# Tuning a nanobody against an archaeal CBS domain-containing protein

How do you grip an exposed strand when the hydrophobic patches beside it are surrounded by carboxylates? Burying those patches can be favorable, but stripping water from the nearby charges has a cost. That was the problem posed by this site on a CBS domain-containing protein from Euryarchaeota.

Target sequence, possibly a single domain: MQKDYREVLGKFYETKIKEIMEKRPWDIPHLKQDAEINDVIASLRDKHHVWIVNSEESEKLVGVITEKDILGIFAHPEDFGYKPSPKAIPSLYHGTAGNAESVMTKKVITCNLEATVKDVVTTMTKYDVRRLPVIDENEKILGEVTLMDLINKFMSVAYQYGKRV

Starting nanobody: QVQLVESGGGLVQAGGSLRLSCAASGSISGIKSMGWYRQAPGKQRELVAVITRSGGTYYADSVEGRSTISSDNAKNTVYLQLSSLKPEDTAVYYCNAATYGDIRILGAPQYWGQGTQVTVSS

Folding the sequences together gives this model.
């Protein structure tokens, strides 16, 4: 490995997310917020997450559901004892996890196309997330950037730097 | 609550120039960027230019090299100078103020003005 990554990192950090998005595969998992819970569960069979969009405003991002969120809805009520349900936690057993809206996380950290790789890496580290949705000024989802996308970009930059040396 | 008041729109001949102004008032302490968007009839609204509180600027490719965004922080006013105007620049221009930059929590507030018409005649 090369001793000094600072030149590679400089180039990597200044890359705009729009450059990464131009090379991104076209398959972005998403469902409408009124999607039935069975469709949500089915979508997560081979995905780690699904973006949730507004049912009435096409492609406006309103939330995300991860495989971790699905674990919460599988929980048996007896694991909470005889206590009242804490804070209306959605549950398949009680029928309160009926659709995507009922189980989704609404506080979603996002970026736009003008964000840099430096901004995205900083954000992923700060919030302990490995993906960010890419949205426009109206919160319409345009795609996503993942840690794998960043890894692939970093390797591309490092390869180009190595050939020039 | 933030109010945005635009001015400076109008009719101009191709090749001419205009300066748009947007004055912000109200609860403006949380504003991190201000900018201009435009919407031509039958088209989606598109970014024109943005300026951050620290002075960083962004320009859409369609106006790069013939537009300048600037701010007067003492007056909470943002200006967009457009030159070498083309008929394709005809649109309603909207002032925008956002409480976020390129990273945001979903639903973070932004504010829009009522728009000012710019018409470029050939």
């Amino acid at each position: 490995m090369q001793k000094d990554y600072r030149e590679v990192l400089g180039k990597f950090y200044e890359t705009k997310i729009k450059e990464i998005m131009e090379k991104r595969p076209w398959d972005i998992p998403h469902l409408k917020q009124d999607a039935e819970i069975n469709d949500v569960i089915a979508s997560l069979r081979d995905k780690h997450h699904v973006w949730i969009v507004n049912s009435e405003e096409s492609e406006k991002l309103v939330g995300v559901i991860t495989e971790k969120d699905i674990l919460g809805i599988f929980a048996h009520p007896e694991d909470f004892g005889y206590k009242p349900s804490p804070k209306a936690i959605p549950s398949l057993y009680h029928g309160t996890a009926g659709n995507a809206e009922s189980v989704m996380t609404k506080k979603v950290i996002t970026c736009n196309l003008e964000a840099t790789v430096k901004d995205v890496v900083t954000t992923m580290t700060k919030y302990d997330v490995r993906r960010l949705p890419v949205i426009d000024e109206n919160e319409k989802i345009l795609g996503e950037v993942t840690l794998m996308d960043l890894i692939n970009k970093f390797m591309s930059v490092a390869y180009q730097y190595g050939k020039r040396v | 609550q933030v109010q945005l008041v635009e001015s400076g729109g109008g009719l101009v001949q191709a090749g001419g120039s205009l300066r748009l102004s947007c004055a912000a008032s109200g609860s403006i302490s949380g504003i991190k960027s201000m900018g201009w968007y435009r919407q031509a009839p039958g088209k989606q609204r598109e970014l024109v230019a943005v300026i951050t509180r620290s002075g960083g600027t962004y320009y859409a490719d369609s106006v790069e090299g013939r537009s300048t965004i600037s701010s007067d922080n003492a007056k909470n006013t943002v200006y967009l100078q457009l030159s070498s105007l083309k008929p394709e620049d005809t649109a309603v221009y909207y002032c925008n103020a956002a409480t976020y930059g390129d990273i945001r929590i979903l639903g973070a507030p932004q504010y829009w003005g009522q728009g000012t018409q710019v018409t470029v005649s050939s």

Nothing was assayed, so every structure and binding effect here is a computed prediction. Numbering is sequential along each chain and follows no antibody scheme. Residues belong to the binder unless labelled as the target's.

Initially, CDR3 ran along the target strand, with D102, R104 and L106 making backbone hydrogen bonds to target N112, T110 and V108. CDR2 and the framework added contacts on the flanks.

## Design 1: D102N, A108G, Q110E

With these three CDR3 changes, the binder was predicted to bind less tightly. D102 had hydrogen-bonded to target N112, A108 had grazed target E139, and Q110 had bonded to the backbone of target E137. No reliable pose emerged. Moving a negative charge from position 102 to 110 may have traded one repulsion for another, but no change was isolated.

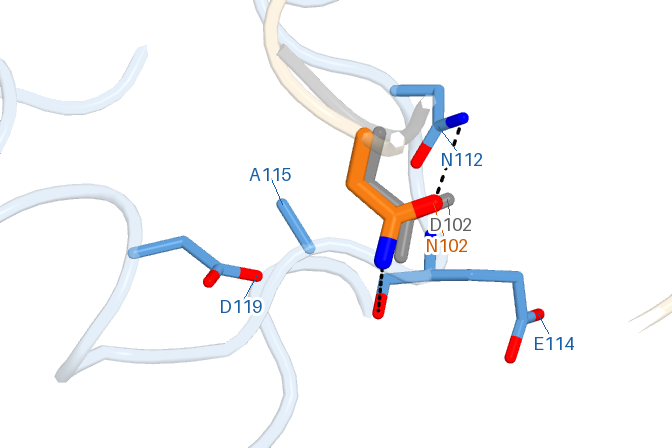
D102N beside target N112, E114, A115 and D119, with the old side chain gray, the new one orange and target residues blue. These views use one predicted model apiece and draw its polar contacts as dashes; a bond that most other predictions lack is treated as absent in the text.

## Design 2: G101F

Carrying G101F, the binder was modelled as binding worse than the start. This CDR3 glycine had only brushed target N112, yet the variant could not be placed with confidence. Perhaps the loop needed glycine's backbone freedom.

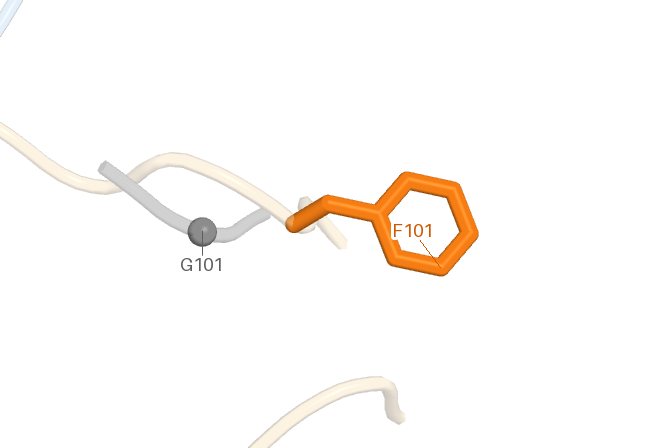
G101F laid onto the earlier pose, with no target residue close enough to draw.

## Design 3: A108S

Predicted affinity increased with A108S, and the change was kept. Serine skimmed target E139 just as alanine had, so the contacts did not explain the gain.

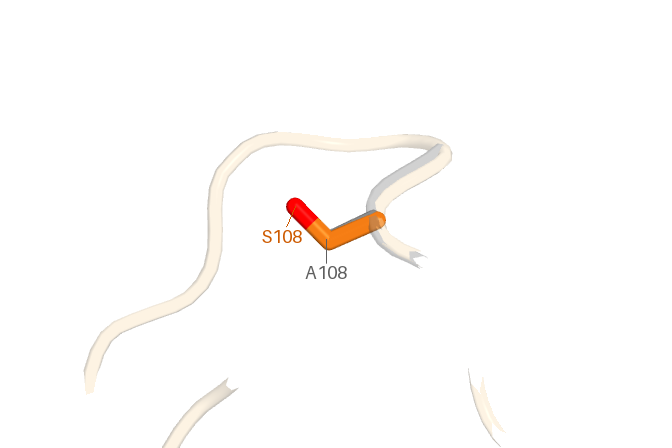
A108S, with no target residue within drawing range.

## Design 4: Q110L

In the model, Q110L left the binder far worse at binding. Glutamine had hydrogen-bonded to the backbone of target E137, which a leucine side chain cannot do. Losing that bond may be why no dependable pose remained.

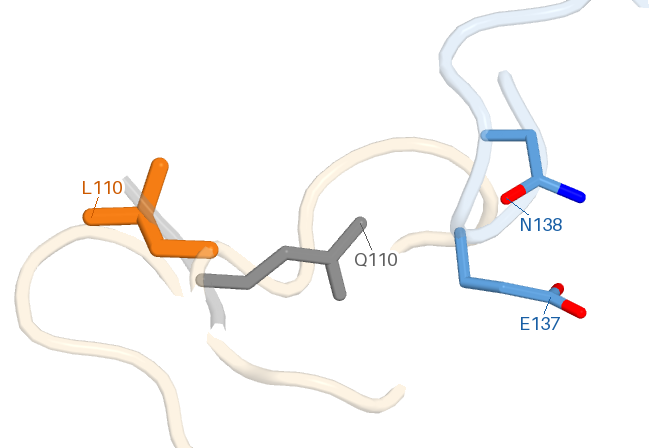
Q110L laid onto the earlier pose, near target E137 and N138.

## Design 5: Y100G

Y100G was a large predicted setback. The tyrosine had made only glancing contact with target E137, too little to explain why the pose became uncertain. Its ring may have supported the shape of CDR3.

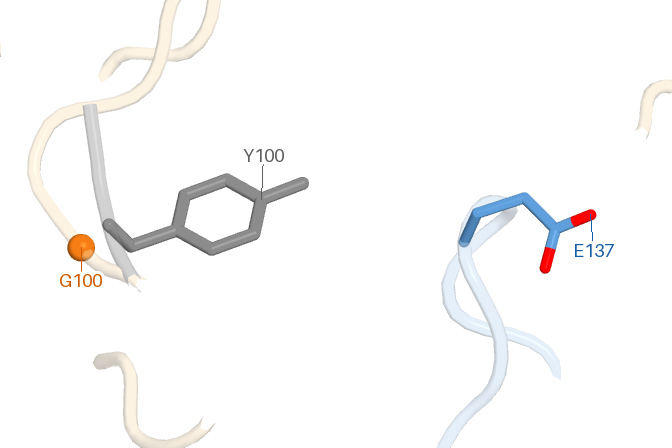
Y100G beside target E137.

## Design 6: Y58R

With Y58R in CDR2, the binder was predicted to bind more tightly, and this became the best design so far. Both side chains rested against target E114. No salt bridge appeared at this stage, but a positive charge plausibly suited the acidic surroundings.

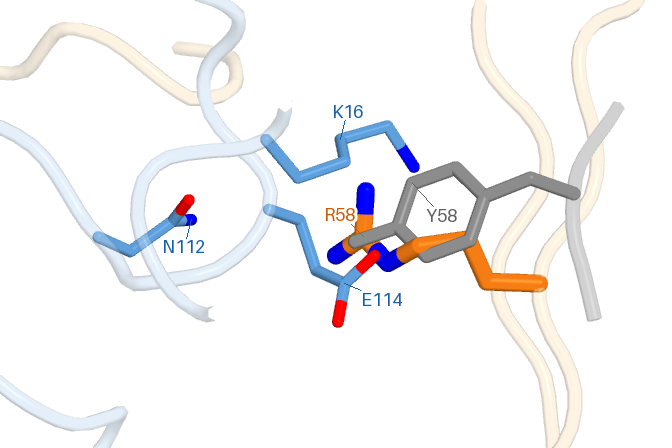
Y58R with target K16, N112 and E114.

## Design 7: I105L

Carrying I105L, the binder was computed to bind far worse than the best design so far. Isoleucine had lain against target K107 and I109, whereas leucine yielded no trustworthy pose. Beta-branched residues favor extended backbones, which may have mattered in this part of CDR3.

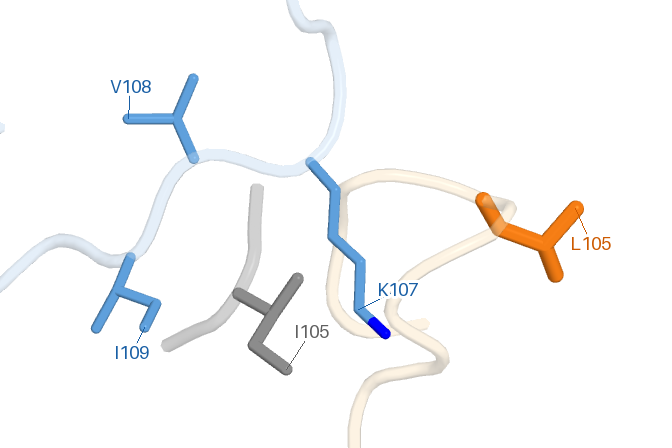
I105L laid onto the earlier pose, beside target K107, V108 and I109.

## Design 8: R53S, D102F

Expected affinity rose with R53S and D102F, and both were carried forward. Position 53 in CDR2 had no lasting target contact either way. F102 gave up aspartate's side-chain hydrogen bond to target N112 but kept the backbone bond, and still covered target E114 and A115.

Nearby, framework L47 met target E114, while R58 gained a hydrogen bond to that glutamate's backbone and a salt bridge to target D119. Removing a negative charge beside target D119 probably eased repulsion and helped R58 engage, although the two changes were not separated.

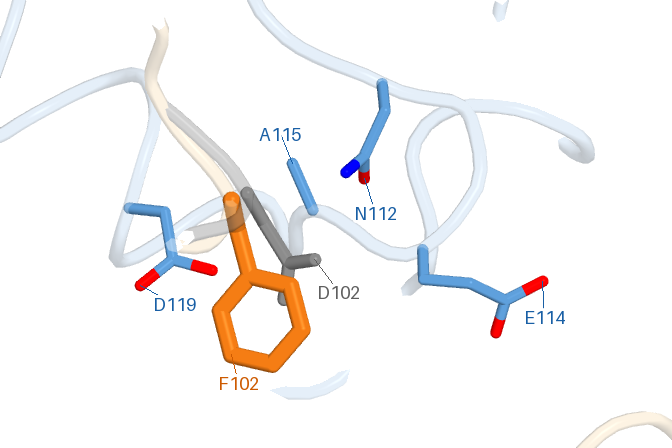
D102F among target N112, E114, A115 and D119.

## Design 9: I28L, I105L, Q110R

In the model, this trio left the binder much worse at binding. Position 28 in CDR1 stayed out of regular contact, L105 still touched target K107 and I109, and R110 kept the bond to the backbone of target E137. However, R104 and framework W112 both lost contact with that glutamate. I105L had already fared poorly alone, making it a plausible contributor.

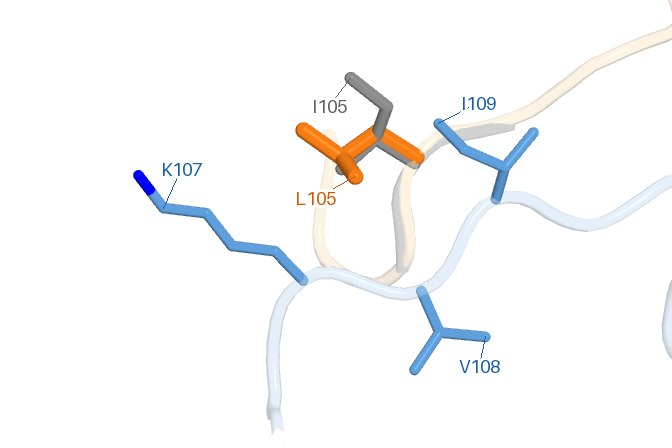
I105L beside target K107, V108 and I109.

## Design 10: S54D, G56I, Y59F

These CDR2 changes were a predicted improvement, and all three were kept. Positions 54 and 56 made no consistent target contact, and position 59 retained its backbone hydrogen bond to target K16. Framework R45 picked up a hydrogen bond to target N138, but contacts at the changed positions offered no explanation.

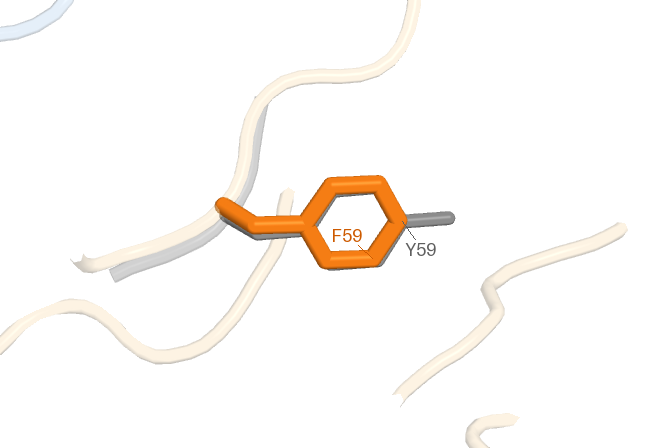
Y59F, with no target residue near enough to show.

## Design 11: I103H, L106A, S108E

With these changes, the binder was predicted to bind far less tightly. I103 had nestled against target C111, D119 and T123, and L106 against target L61, V62, V108 and E139. The variant had no reliable pose. A polar ring at 103, lost hydrophobic bulk at 106 and a new acid near target E139 could each have contributed.

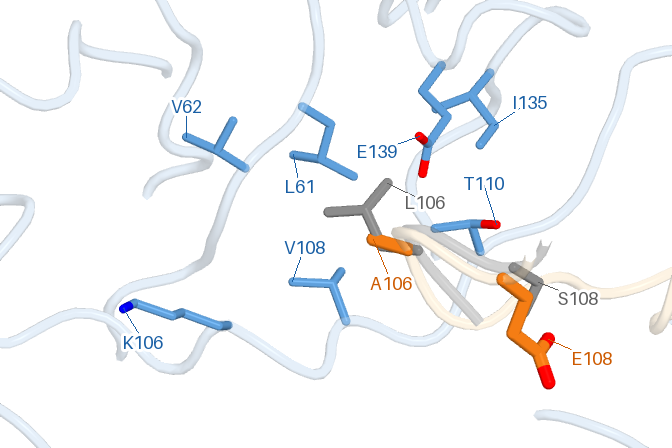
L106A and S108E with target residues including L61, V62, V108 and E139.

## Design 12: I103N, R104H

Carrying I103N and R104H, the binder was modelled as binding much worse than the best design so far. N103 gained a hydrogen bond to target T123, and H104 gained one to target T110. Arginine's salt bridge to target E139 and bond to the backbone of target E137 disappeared, as did the contact between I105 and target I109. The new bonds apparently could not compensate.

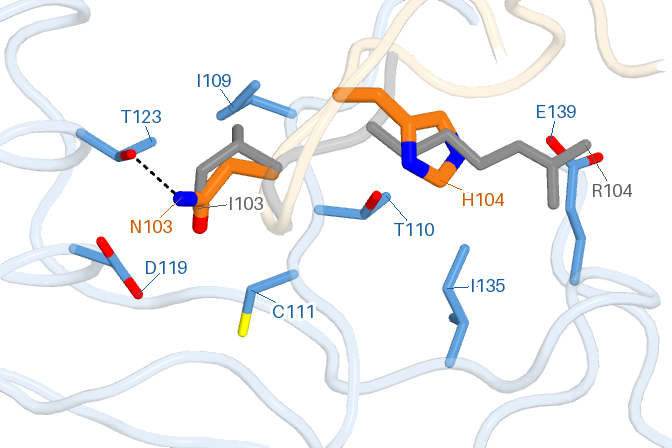
I103N and R104H with target residues including T110, T123, I135 and E139.

## Design 13: F102Y

Predicted affinity decreased with F102Y. Tyrosine preserved the backbone bond to target N112 and leaned on that residue, but lost phenylalanine's contact with target D119. The added hydroxyl may have shifted the ring.

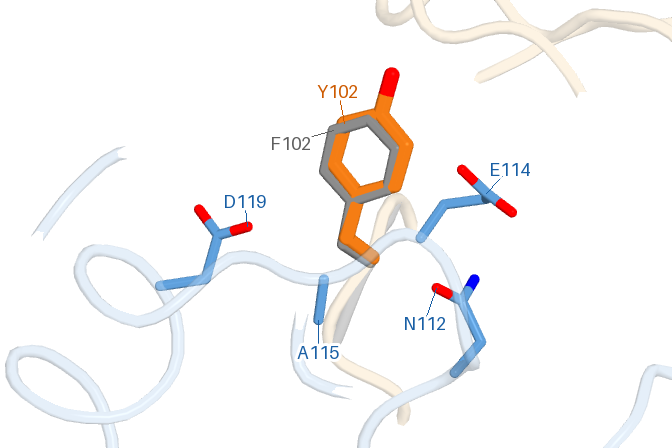
F102Y among target N112, E114, A115 and D119.

## Design 14: G101S, F102Y, Q110D

In the model, these changes left the binder far worse at binding, with no credible pose to inspect. Besides repeating F102Y, they removed a flexible glycine and put an acid where glutamine had bonded to target E137. Either might have deepened the loss.

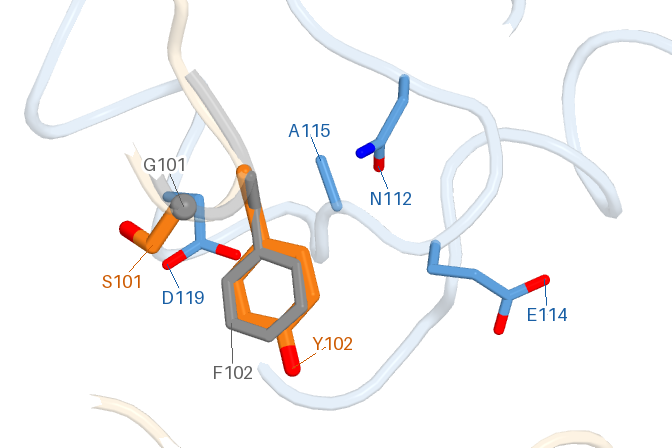
F102Y and G101S near target N112, E114, A115 and D119.

## Design 15: I103N, R104Y

Together, I103N and R104Y were a large computed setback. N103 bonded to target T123 but left target C111. Y104 kept the backbone pairing with target T110 and touched target I135, while losing arginine's links to target E137 and E139. As in design 12, the cost could not be divided between the two positions.

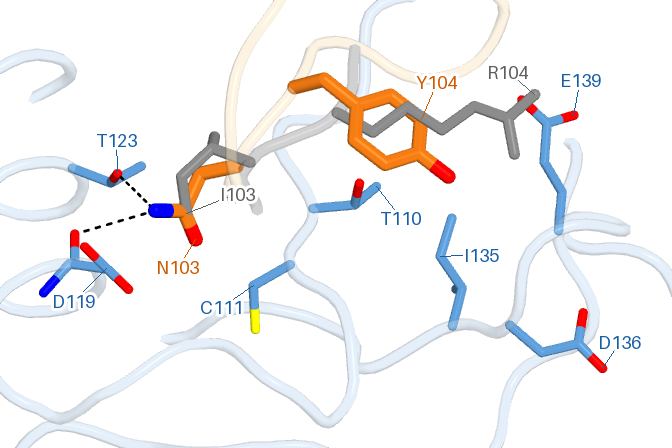
I103N and R104Y with target residues including C111, T123, I135 and E139.

## Design 16: F102W

With F102W, the binder was expected to bind less tightly. Tryptophan kept the same contacts with target N112, E114, A115 and D119, so these did not account for the drop. The larger ring may simply have fitted less well.

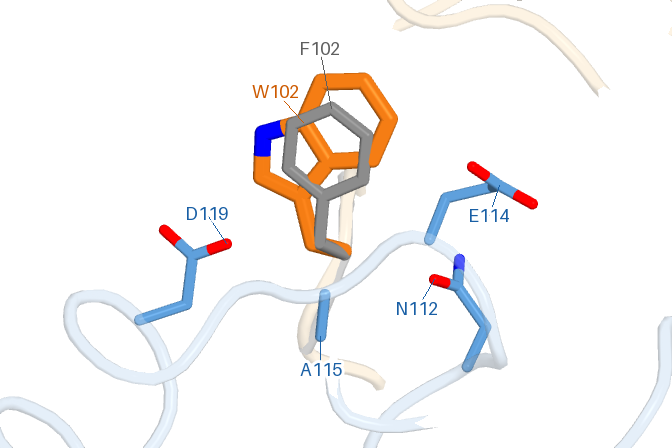
F102W among target N112, E114, A115 and D119.

## Design 17: R58H, G101L, Q110N

Carrying these changes, the binder was predicted to bind far worse than the best design so far. L101 still grazed target N112, and N110 still bonded to the backbone of target E137. H58 hydrogen-bonded to target E114 but lacked arginine's salt bridge to target D119. R45 also lost its salt bridge to target E137 and its bond to target N138. Weaker charge pairing was a plausible cause, though no change was tested alone.

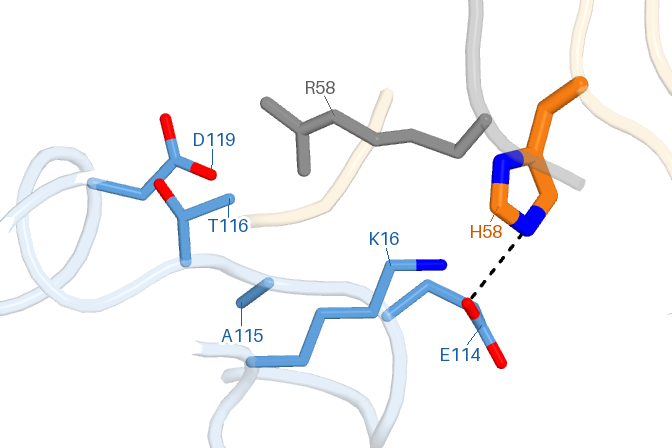
R58H with target K16, E114, A115, T116 and D119.

## What the target wants from a binder

Design 10 was the best overall, combining R53S, S54D, G56I, Y58R, Y59F, D102F and A108S. It was predicted to bind far better than the start, with a confidently modelled interface.

Final sequence: QVQLVESGGGLVQAGGSLRLSCAASGSISGIKSMGWYRQAPGKQRELVAVITSDGITRFADSVEGRSTISSDNAKNTVYLQLSSLKPEDTAVYYCNAATYGFIRILGSPQYWGQGTQVTVSS

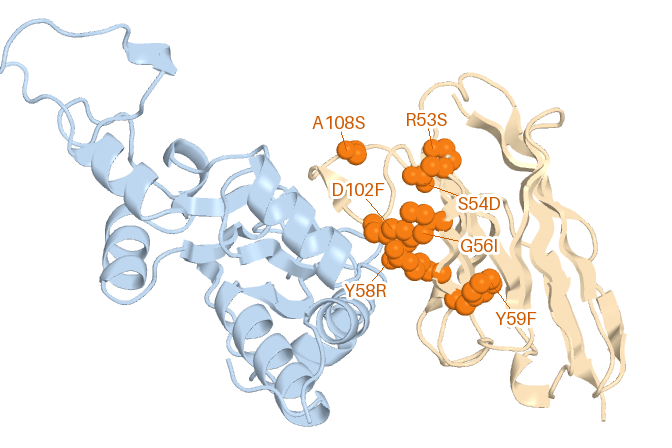
The final complex, with the target pale blue, the binder pale orange and side chains that differ from the start as orange spheres.

The predictions favor a CDR3 that pairs its backbone with the target strand and supplies well-fitted nonpolar side chains: phenylalanine over tyrosine or tryptophan at 102, and isoleucine over leucine at 105. They also support keeping I103, R104 and L106, although these were only changed in combinations.

Around that core, they favor arginines facing acids, with R58 at target D119, R104 at target E139 and R45 at target E137, plus glutamine at 110 to bond with the target backbone. Y100, G101 and S108 were preferred despite making little contact. The predictions argue against putting acids near the target's carboxylates, trading the core's packing and charge pairing for new hydrogen bonds, or assuming that a loop residue with little contact is free to change.